# Designing a minibinder against the ribonuclease P protein

Target, the ribonuclease P protein component of Haemophilus influenzae: MVKLNFSRELRLLTPIQFKNVFEQPFRASTPEITILARKNNLEHPRLGLTVAKKHLKRAHERNRIKRLVRESFRLSQHRLPAYDFVFVAKNGIGKLDNSAFAQILEKLWQRHIRLAQKS

Starting binder, 91 residues: MSAEVRRLRAQIEAVTEELKELADPSPYWEDMYYMISMAQEGEENRDIRALEELYRNYSREARETRDPVLKRGYELARRLAELVIELLRAQ

Modelled complex:
Amino acid sequence: MVKLNFSRELRLLTPIQFKNVFEQPFRASTPEITILARKNNLEHPRLGLTVAKKHLKRAHERNRIKRLVRESFRLSQHRLPAYDFVFVAKNGIGKLDNSAFAQILEKLWQRHIRLAQKS
Amino acid sequence: MSAEVRRLRAQIEAVTEELKELADPSPYWEDMYYMISMAQEGEENRDIRALEELYRNYSREARETRDPVLKRGYELARRLAELVIELLRAQ
Repeated sequence: MVKLNFSRELRLLTPIQFKNVFEQPFRASTPEITILARKNNLEHPRLGLTVAKKHLKRAHERNRIKRLVRESFRLSQHRLPAYDFVFVAKNGIGKLDNSAFAQILEKLWQRHIRLAQKS
Repeated sequence: MSAEVRRLRAQIEAVTEELKELADPSPYWEDMYYMISMAQEGEENRDIRALEELYRNYSREARETRDPVLKRGYELARRLAELVIELLRAQ
């Protein structure tokens, strides 16, 4: 059985790990969301999240966004390439309902899969 | 590539490096790397309107922010947005 949990190994945890992705990322974006990606030297993807208070002032809204992104990543992890991904929340993200959010995330994951196949 | 474009790219690189040097030792590194990433995204998408909004927002934040490190970050970020706009208009 393939595991779909979001364990510690699948997370970006340190500022250095985030900065490495920011340095030279592949980028896929909509007005509300950017997902950055950079190849890692592992056999699996990892995810880091940035959801600044200036974009979503209420904690429960930030936690909702984090849960939706983590769930999407967790379910996608075995088709994603071995890249470090950084999710970046932008202005307007709070206006997205769960269905629109999931559709955008799926499109952005597919974009990164295609970009990784070309590199 | 024109001499103007080469000069603008060198200026963008210099401002980006100054912003990283400011960010790395500070508690604001995430905010400042976001600033860099948004300028890069605007350039990649050739989205002058988005860059102009960034310029306006960072100009306001630079005036209103009291912390001198974060204030300097906003000043560098608005200059970066301005330089990228000039670059896109020169191409």

The target site combines an exposed nonpolar patch (Phe18, Phe22, Leu36, Val88) with a basic rim (Lys19, Arg27, Lys53, Lys54, Lys90). The binder meets it mainly through helix 2. All structures and outcomes here are model predictions, and experiments might show otherwise. Each design is built from, and compared with, the best so far, called the incumbent.

## Helix 2 and its surroundings

Problem: What happens with S37P in helix 2 and Y74V in helix 4?

Solution: The pair brings a large predicted loss, with no reliable bound structure. Binder Ser37 had rested against target Phe22 and hydrogen-bonded to Arg27, while binder Tyr74 only grazed target Lys54. Proline may distort the helix, though the mutations are not tested separately.

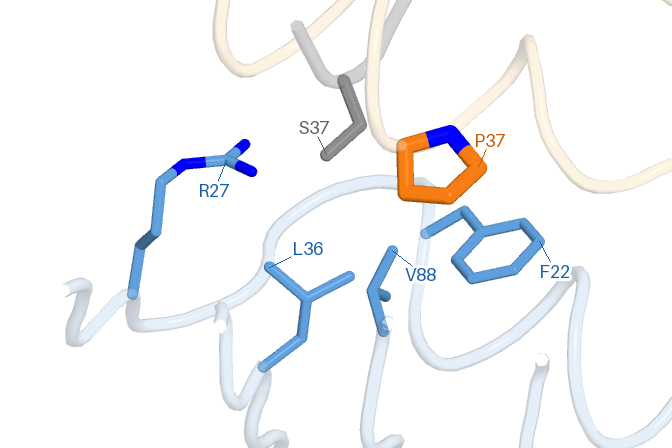
S37P near target Phe22, Arg27, Leu36 and Val88, with the old side chain gray, the new one orange and target residues blue. Here and below, any dashes link polar atoms that lie close in one sampled model; the text follows the consensus of the predictions, so the two can differ.

Problem: How does S37Q fare?

Solution: It is a better predicted binder and becomes the incumbent. Binder Gln37 keeps serine's contacts, adds a hydrogen bond to the backbone of target Phe22 and reaches Leu36. Its longer, neutral side chain seems suited to this partly polar, partly nonpolar spot.

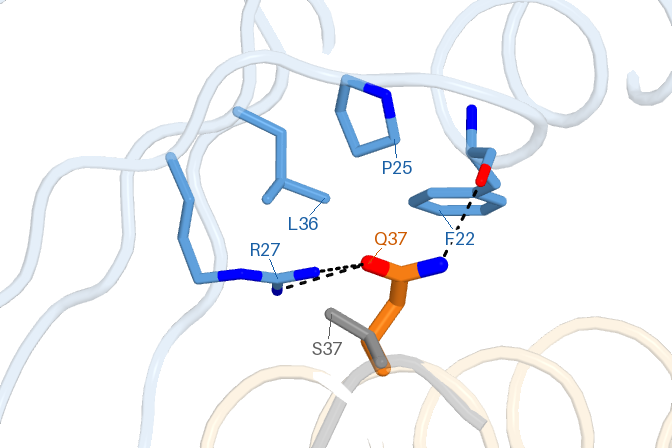
S37Q beside target Phe22, Pro25, Arg27 and Leu36.

Problem: What do P27E, in the loop before helix 2, and N57D, in helix 3, do?

Solution: They are predicted to diminish binding. Neither binder position had a stable target contact, and afterward Asp57 merely brushes target Asn91. The contacts do not explain the result.

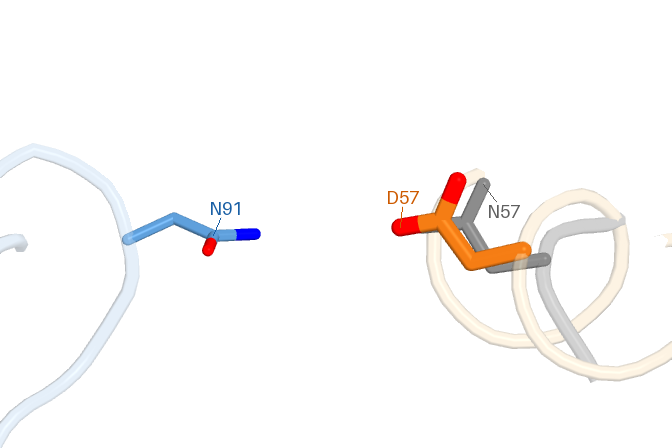
N57D near target Asn91.

Problem: How do Y34R and E41L, both in helix 2, compare with the incumbent?

Solution: The predicted effect is strongly negative, and the binder cannot be placed with confidence. Binder Tyr34 had hydrogen-bonded to target His55 and lain against Val88 and Lys90. Binder Glu41 had hydrogen-bonded to target Thr34 and paired with Lys90. Adding a positive charge while removing a negative one probably clashes with this basic surface.

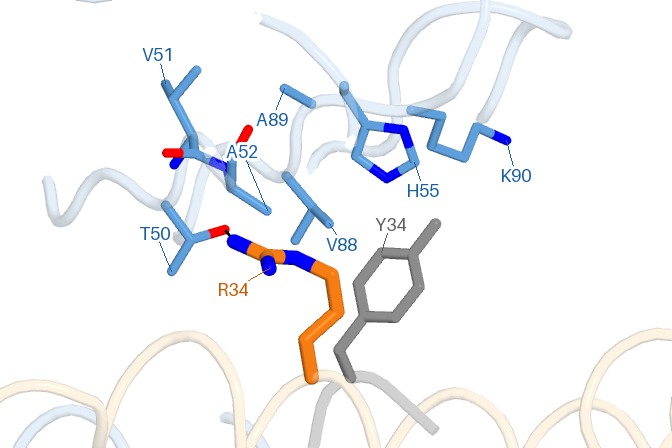
Y34R among target Thr50, Val51, Ala52, His55, Val88, Ala89 and Lys90.

## The loop and the start of helix 2

Problem: What follows from the loop mutation D24E?

Solution: The result is a predicted loss. Binder Glu24 keeps aspartate's salt bridge to target Lys19 and also leans against it, but binder Gln37 loses hydrogen bonds to target Phe22 and Arg27. The extra length may nudge helix 2 out of place.

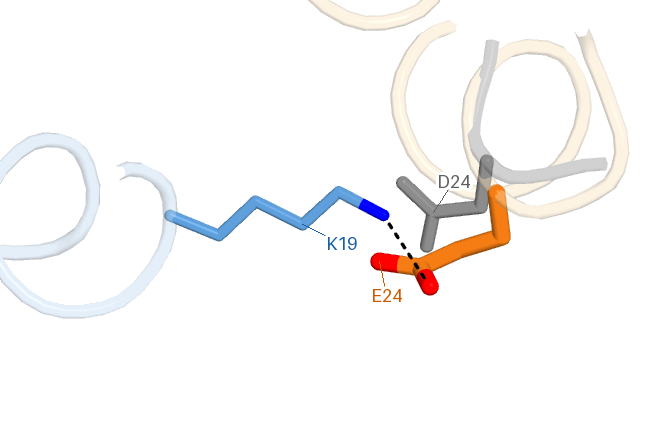
D24E beside target Lys19.

Problem: What is the effect of Y34S in helix 2?

Solution: This design is a poorer predicted binder. Binder Ser34 gives up the ring's contacts with target His55 and Lys90 and only skims Phe22, Thr50 and Val88. Serine appears too short to fill the space.

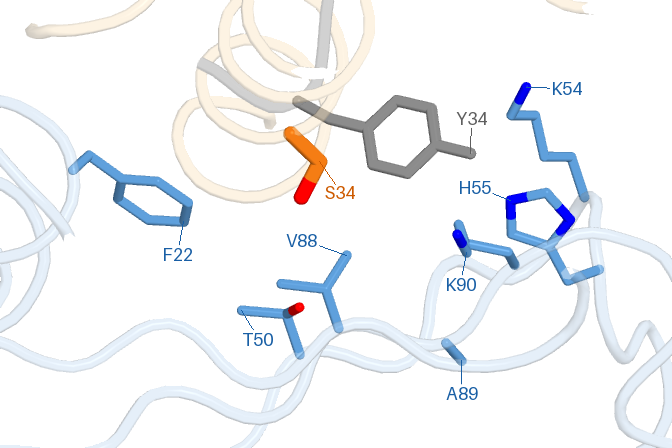
Y34S among target Phe22, Thr50, Lys54, His55, Val88, Ala89 and Lys90.

## Helix 1 and other interface edges

Problem: How does the binder respond to K20F in helix 1 and E43L in helix 2?

Solution: A large predicted gain makes this the incumbent, carrying Gln37, Phe20 and Leu43 forward. Binder Lys20 had formed a salt bridge with target Glu23, whereas Phe20 lies against target Lys19 and Phe22. The binder settles differently, its Glu17 replacing Asp24 as the partner of target Lys19. Position 43 makes no lasting contact before or after. Covering nonpolar surface with the ring is a plausible cause, but neither mutation is isolated.

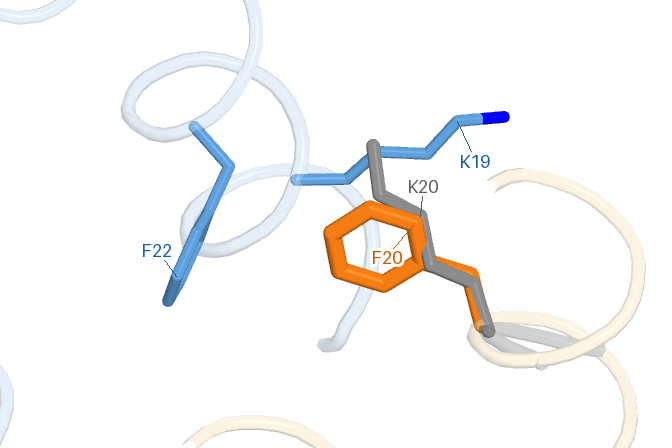
K20F beside target Lys19 and Phe22, with the old binder laid onto the new pose.

Problem: What about E41Y and E44K, late in helix 2?

Solution: Together they are predicted to diminish binding sharply, leaving no trustworthy complex. Binder Glu41 had engaged target Arg27, Ser29, Thr34 and Lys90, and binder Glu44 had paired with Arg27. Both acids disappear, and the new lysine probably repels the arginine.

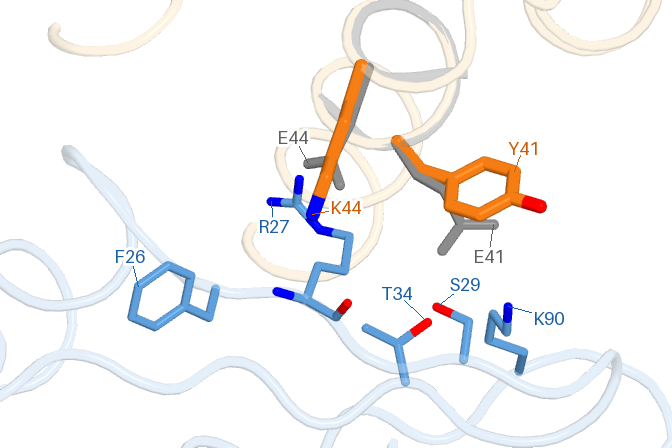
E41Y and E44K near target Phe26, Arg27, Ser29, Thr34 and Lys90, with the variant laid onto the incumbent's pose.

Problem: Where do F20E in helix 1 and E61S in helix 3 lead?

Solution: They lead to a large predicted loss and an uncertain binding mode. The binder gives up the ring that covered target Lys19 and Phe22, along with the acid that paired with target Lys54. Either could be responsible.

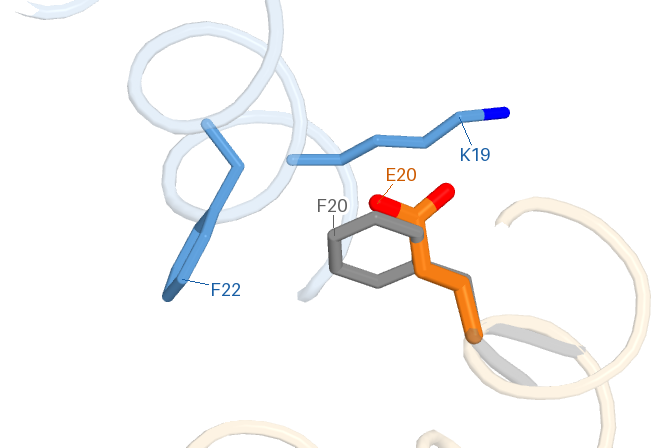
F20E near target Lys19 and Phe22, with the variant laid onto the incumbent's pose.

## Along the face of helix 2

Problem: What results from D31N with Q40Y?

Solution: The design is a much poorer predicted binder. Binder Asp31 had touched target Ala52 and hydrogen-bonded to the backbone of Lys53 and Lys54, while Asn31 holds none of these contacts. Binder Gln40 had hydrogen-bonded to target Arg27 and the Phe22 backbone, while Tyr40 hardly reaches Arg27.

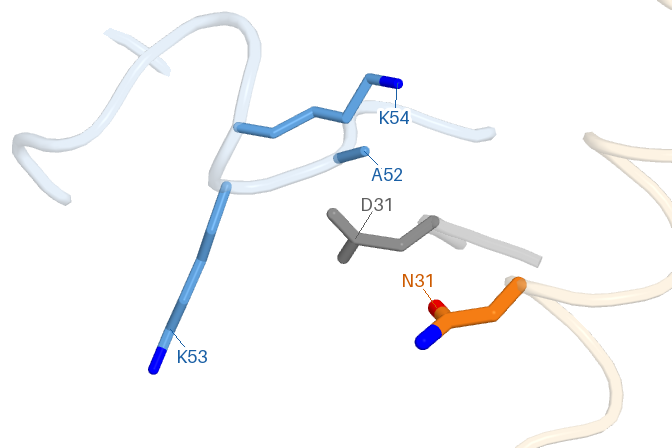
D31N beside target Ala52, Lys53 and Lys54.

Problem: And Q40Y alone?

Solution: The predicted effect is negative, though less severe. Binder Tyr40 rests against target Glu23 and forgoes glutamine's hydrogen bonds. The comparison suggests that D31N added harm in the previous design, perhaps because a carboxylate accepts backbone hydrogen bonds better than an amide does.

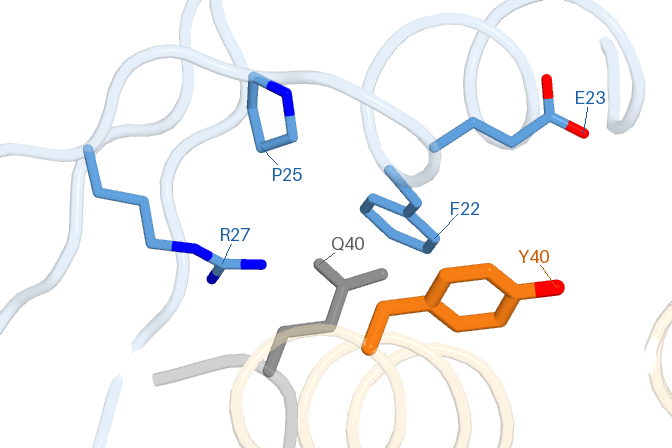
Q40Y near target Phe22, Glu23, Pro25 and Arg27.

Problem: How does Q37I fare alongside the loop mutation P27W?

Solution: Predicted binding is essentially unchanged, and the incumbent stays. Binder Gln37, which in the incumbent hydrogen-bonds to target Arg27 and Thr34, gives way to an isoleucine nestled against Phe22, Leu36 and Val88. Binder Trp27 keeps the backbone hydrogen bond to target Lys53 and adds packing there. Nonpolar contact may offset the lost polar bonds.

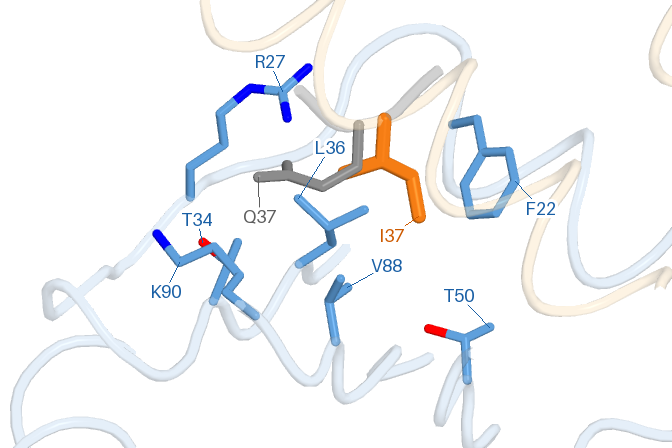
Q37I among target Phe22, Arg27, Thr34, Leu36, Thr50, Val88 and Lys90.

Problem: What does Q40E do?

Solution: It produces a large predicted loss. Binder Glu40 forms a salt bridge with target Arg27 but loses the hydrogen bond to the Phe22 backbone. Glutamine's amide can donate to a backbone carbonyl and a carboxylate cannot, which may outweigh the charge attraction.

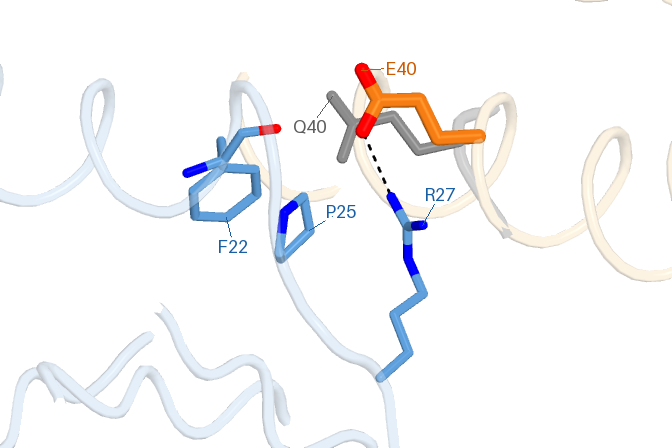
Q40E beside target Phe22, Pro25 and Arg27.

Problem: What happens when Q37K joins F20L in helix 1?

Solution: Predicted binding is greatly diminished, and no dependable placement emerges. Binder Lys37 would put a positive charge where glutamine bonded to target Arg27, and binder Leu20 offers target Lys19 and Phe22 less surface than the ring did. Their shares cannot be separated.

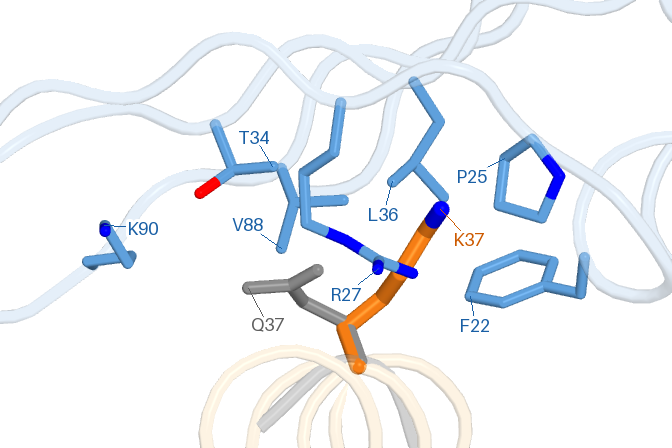
Q37K among target Phe22, Pro25, Arg27, Thr34, Leu36, Val88 and Lys90, with the variant laid onto the incumbent's pose.

Problem: How does E44L compare?

Solution: It makes a poorer predicted binder. Binder Leu44 only grazes target Arg27, with which glutamate formed a salt bridge, and neighboring binder Glu41 loses contacts with target Arg27 and Ser29. The acid seems to steady this end of the helix.

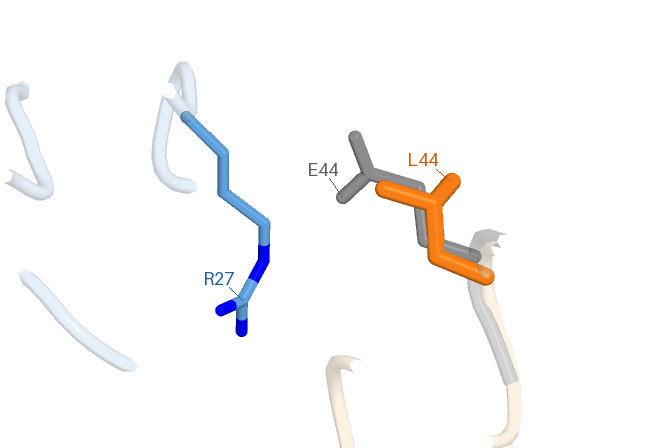
E44L beside target Arg27.

Problem: What comes of E30W with Y34Q?

Solution: The predicted effect is heavily negative. Binder Trp30 reaches target Phe18, Phe22, Thr50 and Val86, but sacrifices glutamate's salt bridge to Lys66 and hydrogen bond to the Val51 backbone. Binder Gln34 touches target Val88 instead of His55 and Lys90. The added nonpolar contact apparently cannot repay the combined losses.

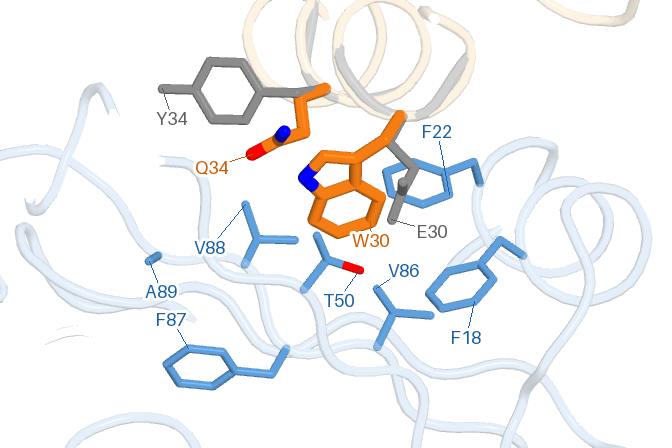
E30W and Y34Q near target Phe18, Phe22, Thr50, Val86, Phe87, Val88 and Ala89, with the old binder laid onto the new pose.

## What the target wants

The best design carries K20F, S37Q and E43L. It is a far better predicted binder than the start, with a confidently modelled interface.

Final sequence: MSAEVRRLRAQIEAVTEELFELADPSPYWEDMYYMIQMAQEGLENRDIRALEELYRNYSREARETRDPVLKRGYELARRLAELVIELLRAQ

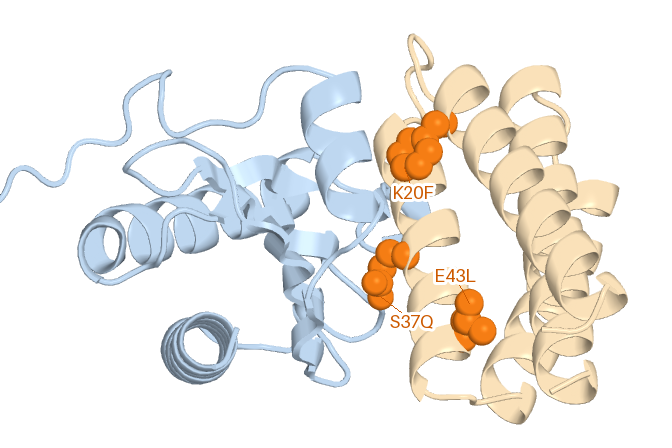
The whole final complex, with the target pale blue, the binder pale orange and side chains that differ from the start as orange spheres.

The predictions favor a binder that covers the target's nonpolar patch and meets its basic rim with well-placed acids. Binder Trp29, Tyr33 and Ile36, never varied here, cover target Phe18 and Phe22. Phenylalanine at binder position 20, introduced together with Leu43, extends that cover, and a large ring at 34 reaches target His55 and Lys90. Glutamine is favored at 40, where it bonds to the target backbone, and at 37, where isoleucine is tolerated alongside Trp27.

Among the binder's acids, the evidence is clearest for Glu44 opposite target Arg27, followed by Asp31 at the Lys53 and Lys54 backbone. Glu30, Glu41 and Glu61 also look worth keeping, though each was changed only in a pair. The predictions argue against proline within helix 2, positive charges facing target Arg27 or Lys90, a small side chain at binder position 34, and trading a backbone hydrogen bond for a salt bridge at 40.